# Mutations in a nanobody directed at tail completion protein gp17

A phenylalanine projects from a helix of tail completion protein gp17 of *Dialister invisus*, offering a binder an aromatic surface to cover. A histidine, a tyrosine and several charged residues lie nearby. The binder studied here was a nanobody of 116 residues, numbered sequentially rather than by an antibody scheme. All structures and binding changes came from a computational model, and none was observed experimentally.

Target sequence, possibly one domain of the protein: MALKIPFNAVQKALYELLSKGQTVPVTEHIPTGQEEFPYIWIGASNDVPENDNKTNDIHLLTQEIDLWSDQGGTLEINNIMNDVIFLVTHYKLRMPGYHVINTEVVSVASNGELYQDGFTAYHGKIILHFEIQQEVK

Starting nanobody: EVQLVESGGGQVETGGSLRLSCQASGSIDDIDLMAWFRQRPGKEREFVATINIDDDSTTYGSSVKGRFTISRDNAKSTVYLQMNSLKPEDTAVYYCYALKDLERSWGQGTQVTVSS

Backbone model:
Amino acid sequence: MALKIPFNAVQKALYELLSKGQTVPVTEHIPTGQEEFPYIWIGASNDVPENDNKTNDIHLLTQEIDLWSDQGGTLEINNIMNDVIFLVTHYKLRMPGYHVINTEVVSVASNGELYQDGFTAYHGKIILHFEIQQEVK
Amino acid sequence: EVQLVESGGGQVETGGSLRLSCQASGSIDDIDLMAWFRQRPGKEREFVATINIDDDSTTYGSSVKGRFTISRDNAKSTVYLQMNSLKPEDTAVYYCYALKDLERSWGQGTQVTVSS
């Protein structure tokens, strides 16, 4: 069976979930630095296909989600991250051609950044693991 | 958009029980999942329980697991939160949540107060 990389399916499913399930704008494109805060970026993906004698075409995918805010200190960024985490861990994502076996939040981090002009922003990063089985046709 | 109305909040002694109800506009068969969240005084909103409407699978927050039960009644378009063995730290405003067609809706909240 031919191995198919699930990046497009995962990113499309996440984009639709996050764009509709919460109010902060979502982008799949690399930020240019001109984005209005707050926003969510569906960032880097890494796939480790796991084909062995015991499993069907399993993919262990790591997906980064980056978040930015500039209001309310850490309150706004933490609320946005909590909304994202709730959605991705409780909604059963639909990915044509694949079956999602498990979704795990691997790490969550946020930090403030102070810029030379006195502007402050908060950057959140969520790392997800998806265990995804490629469907046999 | 789904309209959500909570009821069943009130004051209860430690160790007591309450049942919260959340009635949804229209049929809940079209809703992807429903959940309860709570916000304790001075704290961030936190997850309490969820039920996936497709298969009745449920998930609970660690602080309520074993004490709270989420359930539904499709005929009444209602989701329930049965709260047993209540503690003072369960005092909060409880909010009903629904996700339909990937769009979220919140109820206005109902107050639960657990006295010592």

Initially, the nanobody's Leu33, Ala35, Phe37, Phe47 and Tyr97 surrounded target Phe86, while its CDR2 loop reached His90, Lys92 and Arg94. Its CDR3 lay against the target's Glu16–Gln22 stretch, Leu87 and Tyr91. Each variant was compared with its parent, the best design up to that point.

## Isoleucine in place of Leu99, proline in place of Leu102

In CDR3, Leu99 touched target Leu87 and Tyr91. Leu102 lay against target Glu16, Leu17, Lys20 and Tyr91 and made a backbone hydrogen bond to Gly21.

The pair was predicted to be advantageous, and the variant became the parent. Ile99 kept only Tyr91, while Pro102 retained all four packing partners but lost the hydrogen bond. Elsewhere, binder Asp32 gained a hydrogen bond to Tyr91. Proline may have stiffened the loop usefully, although this variant could not separate the two mutations.

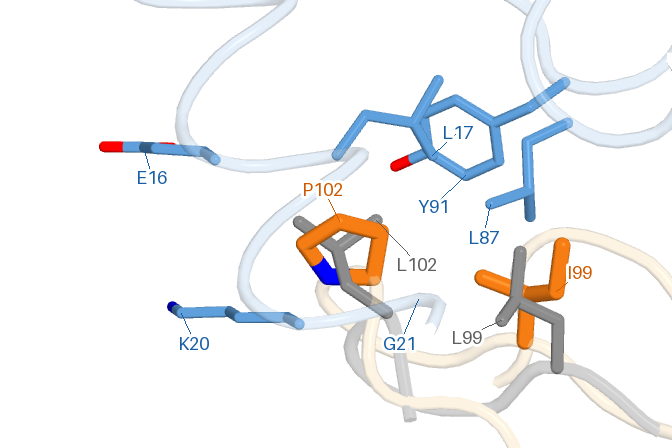
Isoleucine at 99 and proline at 102 near target Leu17, Lys20, Leu87 and Tyr91, with old side chains gray, new ones orange and target residues blue. These views use one predicted model apiece and draw its polar contacts as dashes; the text follows the consensus of the predictions, so the two can differ.

## Isoleucine in place of Asp55

Asp55, in CDR2, formed a salt bridge with target Lys92. Its replacement was predicted to be deleterious. Ile55 found no stable partner, probably because a hydrocarbon side chain offered nothing to the lysine's charge, and Asp55 was retained.

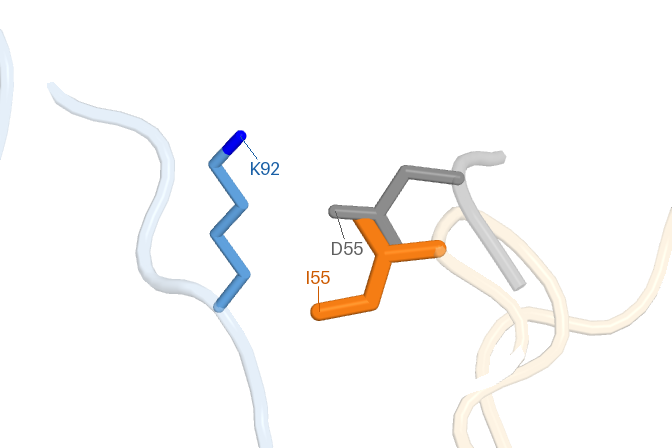
Isoleucine in place of Asp55, beside target Lys92.

## Proline in place of Ala35, arginine in place of Asp55

Ala35 of CDR1 only grazed target Phe86, and Asp55 paired with target Lys92. Together these mutations were predicted to be severely damaging, leaving no reliable model of the complex. Arginine could have repelled the lysine, or proline could have distorted the strand facing Phe86. Neither was kept.

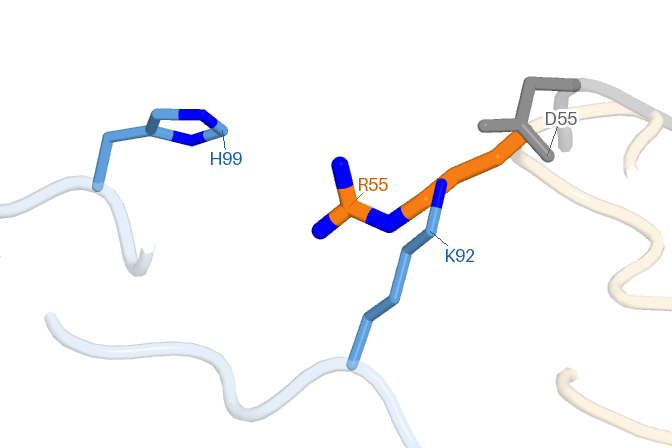
Arginine in place of Asp55, overlaid on the parent's pose near target Lys92 and His99.

## Serine in place of Asp32

In CDR1, Asp32 packed against and hydrogen-bonded to target Tyr91, and it formed a salt bridge with Arg94. Serine was predicted to be strongly deleterious, and the binder could not be placed with confidence. A short, neutral side chain presumably could not replace the pairing with arginine, so the parent stood.

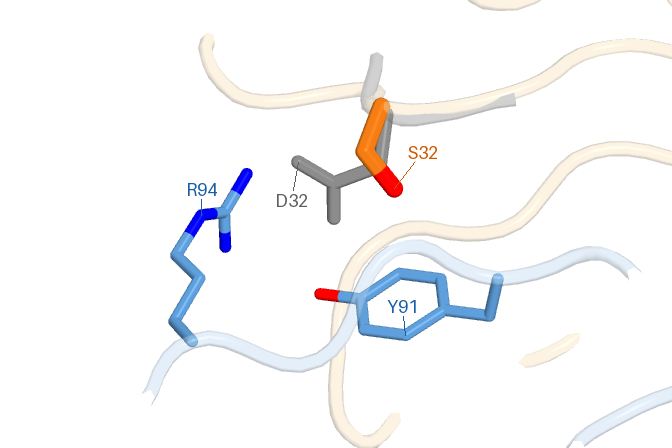
Serine in place of Asp32, overlaid on the parent's pose near target Tyr91 and Arg94.

## Valine in place of Met34, phenylalanine in place of Tyr97

Met34 of CDR1 had no lasting target contact, whereas Tyr97 of CDR3 rested on target Phe86. A large benefit was predicted, and both mutations were carried forward.

Val34 likewise stayed off the target, and Phe97 kept the aromatic contact. Binder Leu33 returned to Phe86 as Thr50 left it, Arg45 paired with target Asp83, and Arg104 gained a hydrogen bond to the backbone of target Lys20. Removing a hydroxyl may have suited this nonpolar patch, but valine could equally have helped from within the fold.

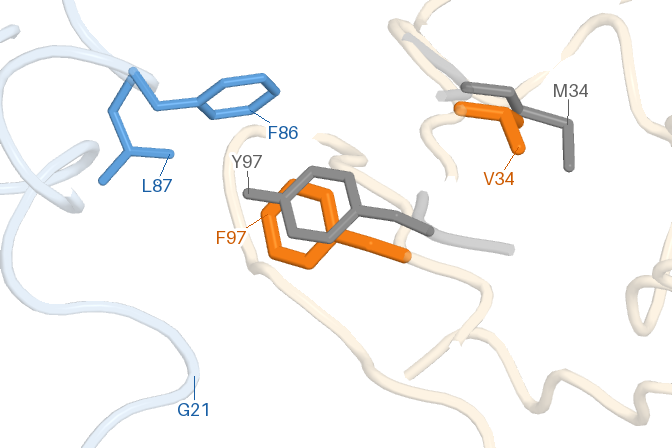
Phenylalanine at 97 and valine at 34, shown with target Gly21, Phe86 and Leu87.

## Phenylalanine in place of Asp101

Asp101, in CDR3, made a backbone hydrogen bond to target Lys20. The mutation was predicted to be highly damaging and was discarded, with no dependable pose emerging. Loss of that bond was not an obvious explanation, since phenylalanine has the same backbone. The aspartate may have supported the loop's shape or complemented nearby positive charge.

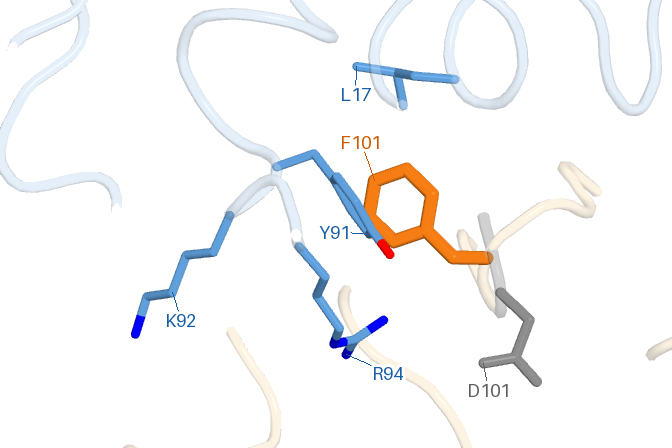
Phenylalanine in place of Asp101, overlaid on the parent's pose near target Leu17, Tyr91, Lys92 and Arg94.

## Glutamate in place of Asp54, threonine in place of Arg104

Asp54 of CDR2 formed a salt bridge with target Lys92. Arg104 of CDR3 hydrogen-bonded to the backbone of target Lys20 and lay across Gly21 and Gln22.

This combination was predicted to be strongly deleterious, and the parent was kept. The resulting arrangement was too uncertain to interpret. Glutamate preserved the charge, making the much shorter threonine a plausible culprit, but neither mutation was tested alone.

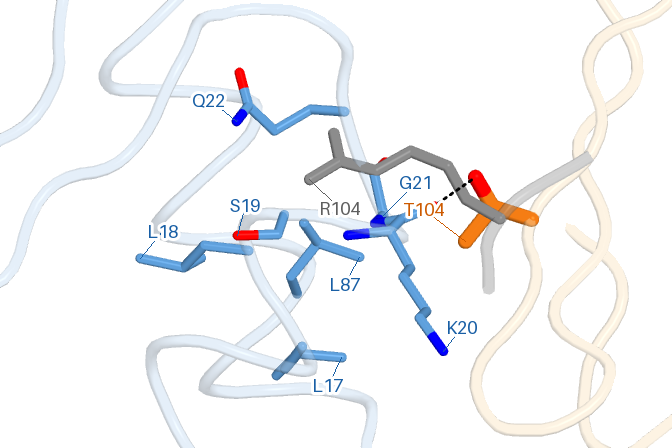
Threonine in place of Arg104, beside target Lys20, Gly21 and Gln22.

## Phenylalanine in place of Asp32, glutamate in place of Asp55

Asp32 engaged target Tyr91 and Arg94, while Asp55 paired with target Lys92. The predicted effect was very damaging, with no trustworthy complex, and both aspartates stayed. Losing the charge at 32 may have sufficed, as with serine, although the longer acid at 55 could have contributed.

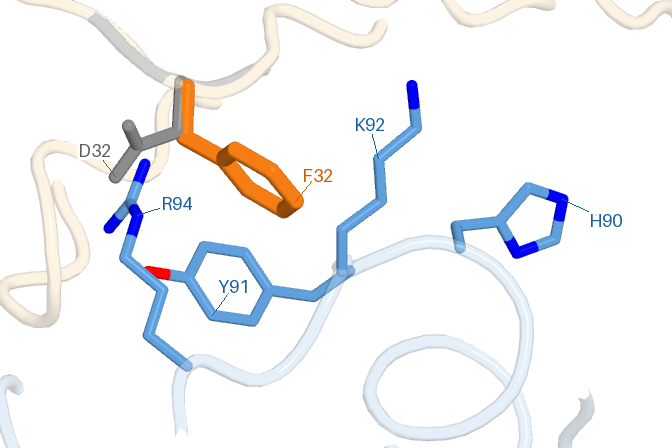
Phenylalanine in place of Asp32, overlaid on the parent's pose near target His90, Tyr91, Lys92 and Arg94.

## Leucine in place of Ile99

Ile99 touched only Tyr91 on the target. Restoring leucine was predicted to be beneficial, and this variant became the parent.

Leu99 again spanned Leu87 and Tyr91. In addition, framework Glu44 met target Leu75 and hydrogen-bonded to Asn79, and Asp101 gained a salt bridge to target Arg94. Leucine branches farther from the backbone, which probably let it fill this space better. The result also suggested that proline had supplied the first variant's gain, although the backgrounds differed.

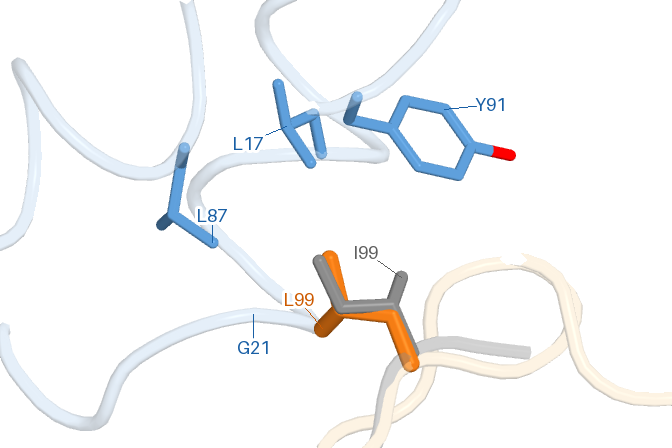
Leucine in place of Ile99, among target Leu17, Gly21, Leu87 and Tyr91.

## Tyrosine in place of Leu33

Leu33 of CDR1 nestled among three target rings, Phe86, His90 and Tyr91. Tyrosine was predicted to be severely deleterious and was rejected. No convincing pose was found, perhaps because a larger, rigid side chain could not fit a space that leucine already filled.

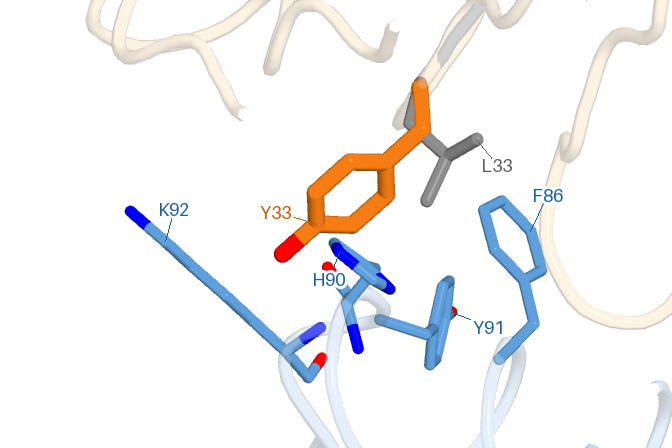
Tyrosine in place of Leu33, overlaid on the parent's pose near target Phe86, His90 and Tyr91.

## Lysine in place of Arg104

Arg104 now lay along the target from Lys20 to Thr23, hydrogen-bonding to the backbone at Lys20 and Gln22. Lysine was predicted to be tolerated, with essentially no change, so arginine remained.

Lys104 kept the bond between its own backbone and that of Lys20 and still touched Gly21 and Gln22, but lost the other hydrogen bonds. A long, basic side chain apparently sufficed.

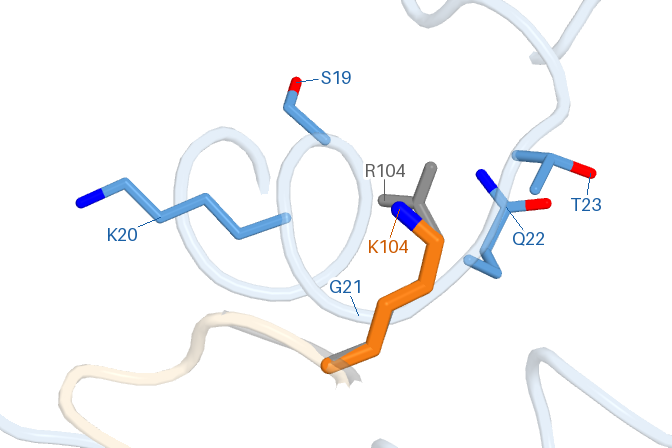
Lysine in place of Arg104, along target Ser19 to Thr23.

## Proline in place of Asp32, phenylalanine in place of Asp55

Asp32 contacted target Tyr91 and paired with Arg94, and Asp55 paired with Lys92. The double mutation was predicted to be damaging and was not adopted.

Pro32 merely brushed its partners, while Phe55 packed against target His90 and Lys92. Binder Asp54 also lost its salt bridge to Lys92, so the new packing probably failed to repay three lost charge pairs. The contacts did not explain why this variant fared less badly than the others at position 32.

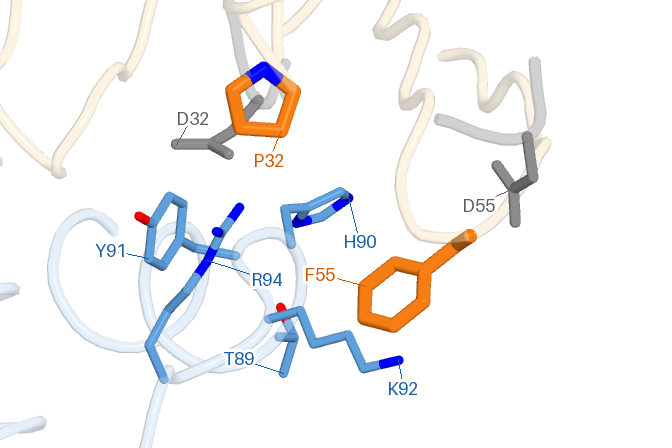
Proline at 32 and phenylalanine at 55 near target His90, Tyr91, Lys92 and Arg94, with the parent overlaid on the variant's pose.

## Glutamine in place of Asp101

By this stage Asp101 paired with target Arg94, besides making its backbone bond to Lys20. Glutamine was predicted to be highly deleterious, yielding no credible complex, and aspartate was retained. Since aromatic and neutral polar replacements had both fared poorly, the short, charged side chain itself seemed to matter.

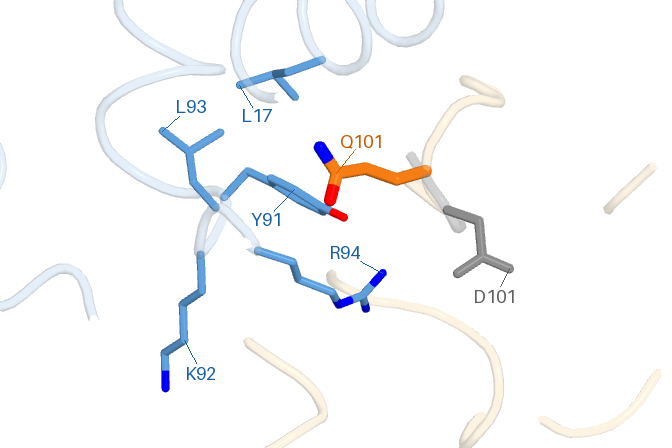
Glutamine in place of Asp101, overlaid on the parent's pose near target Tyr91, Lys92 and Arg94.

## Methionine in place of Ala35, tyrosine in place of Phe97

Ala35 and Phe97 both lay against target Phe86. Changing them together was predicted to be severely damaging, and the parent stood. The binder's placement became uncertain. Tyrosine had been accommodated in earlier designs, so crowding by methionine was a reasonable suspicion, although the restored hydroxyl may have added to the cost.

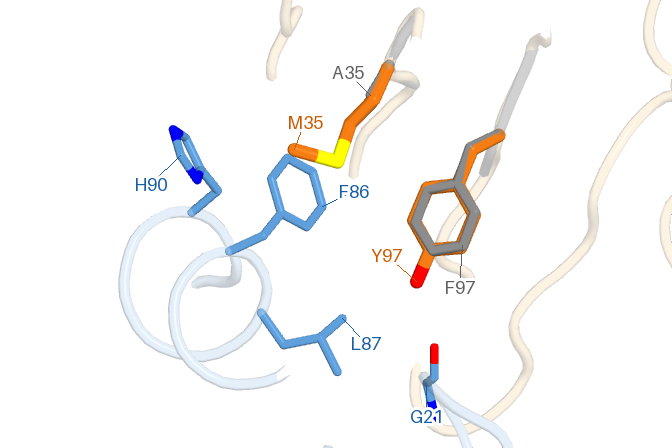
Methionine at 35 and tyrosine at 97, overlaid on the parent's pose near target Phe86, Leu87 and His90.

## Valine in place of Lys100

Lys100, in CDR3, made no persistent contact with the target. Valine was predicted to be strongly deleterious and was dropped, having produced no reliable pose. The contacts offered no explanation, though a β-branched residue might have altered the loop's conformation.

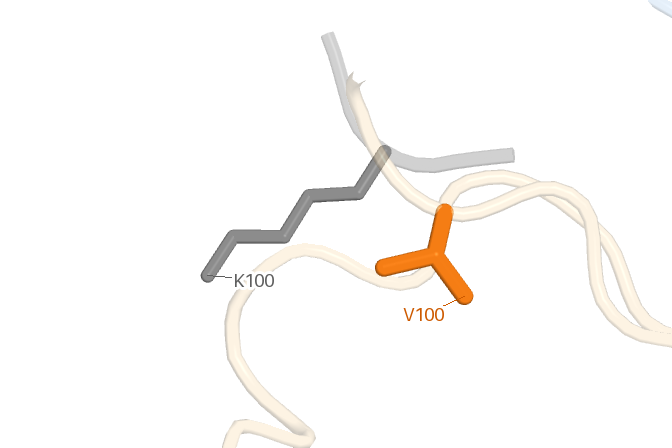
Valine in place of Lys100, with no target residue near enough to be drawn.

## Phenylalanine in place of Ile31, leucine in place of Pro102

Ile31 of CDR1 had no regular target partner, while Pro102 touched target Glu16, Leu17, Lys20 and Tyr91. The pair was predicted to be deleterious, and neither mutation was kept.

Phe31 also stayed clear of the target, and Leu102 kept the same four partners. However, binder Asp101 lost its bonds to Lys20 and Arg94, and Glu44 lost its hydrogen bond to Asn79. Leucine may have shifted CDR3, but an indirect effect of Phe31 could not be excluded.

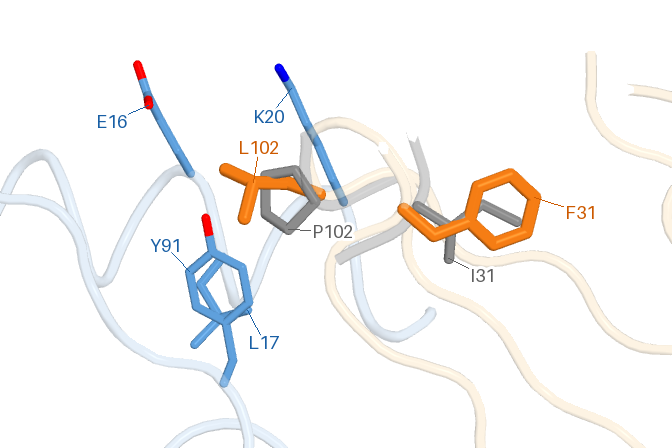
Phenylalanine at 31 and leucine at 102, shown with target Glu16, Leu17, Lys20 and Tyr91.

## Alanine in place of Pro102

Pro102 again sat against target Glu16, Leu17, Lys20 and Tyr91. Alanine was predicted to be neutral, leaving the parent in place. Ala102 kept all four contacts and added backbone hydrogen bonds to Gly21 and Tyr91. These may have offset the lost rigidity, or compactness may have mattered more than the ring.

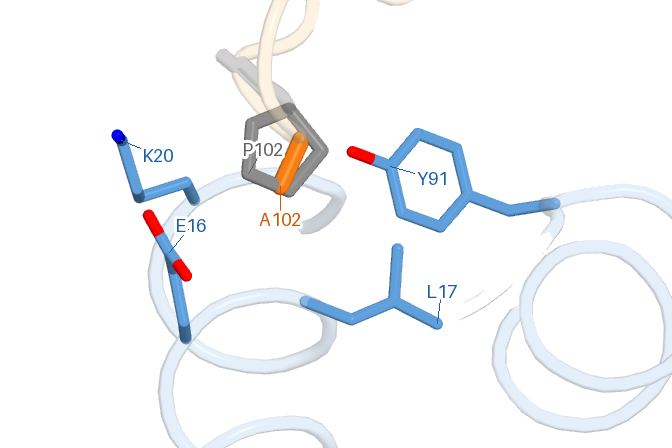
Alanine in place of Pro102, beside target Glu16, Leu17, Lys20 and Tyr91.

## The final design and the preferences of gp17

The best design was the variant that restored Leu99. It differed from the start by Val34, Phe97 and Pro102, had a confidently modelled interface, and was predicted to bind far better.

Final nanobody: EVQLVESGGGQVETGGSLRLSCQASGSIDDIDLVAWFRQRPGKEREFVATINIDDDSTTYGSSVKGRFTISRDNAKSTVYLQMNSLKPEDTAVYYCFALKDPERSWGQGTQVTVSS

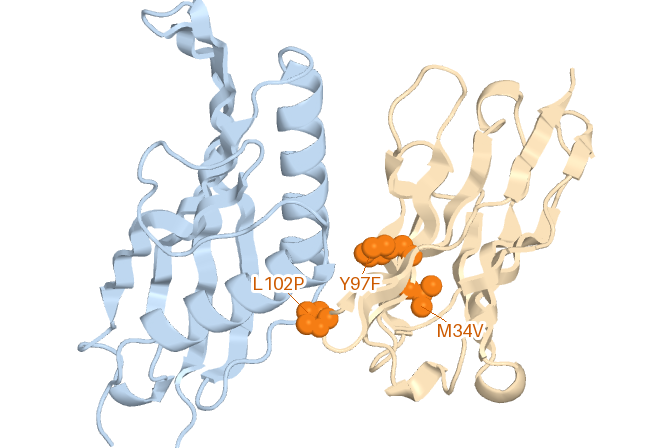
The final complex, with the target pale blue, the binder pale orange and side chains differing from the start as orange spheres.

The predictions favored a close, nonpolar fit around target Phe86, Leu87, His90 and Tyr91. The binder supplied this through leucines at 33 and 99, a small alanine at 35, and phenylalanines at 37, 47 and 97, although Phe97 was only ever introduced alongside Val34. Along the target's Glu16–Thr23 stretch, compact proline or alanine suited binder position 102, and arginine or lysine suited 104.

Target Lys92 and Arg94 favored acidic partners, with binder Asp54 and Asp55 facing the lysine and Asp32 and Asp101 the arginine. The evidence was firmest at 32, 55 and 101, where single mutations were tested. The predictions argued against removing those charges, enlarging Leu33 or probably Ala35, and placing β-branched residues at 99 or 100, even though Lys100 had no stable contact with the target.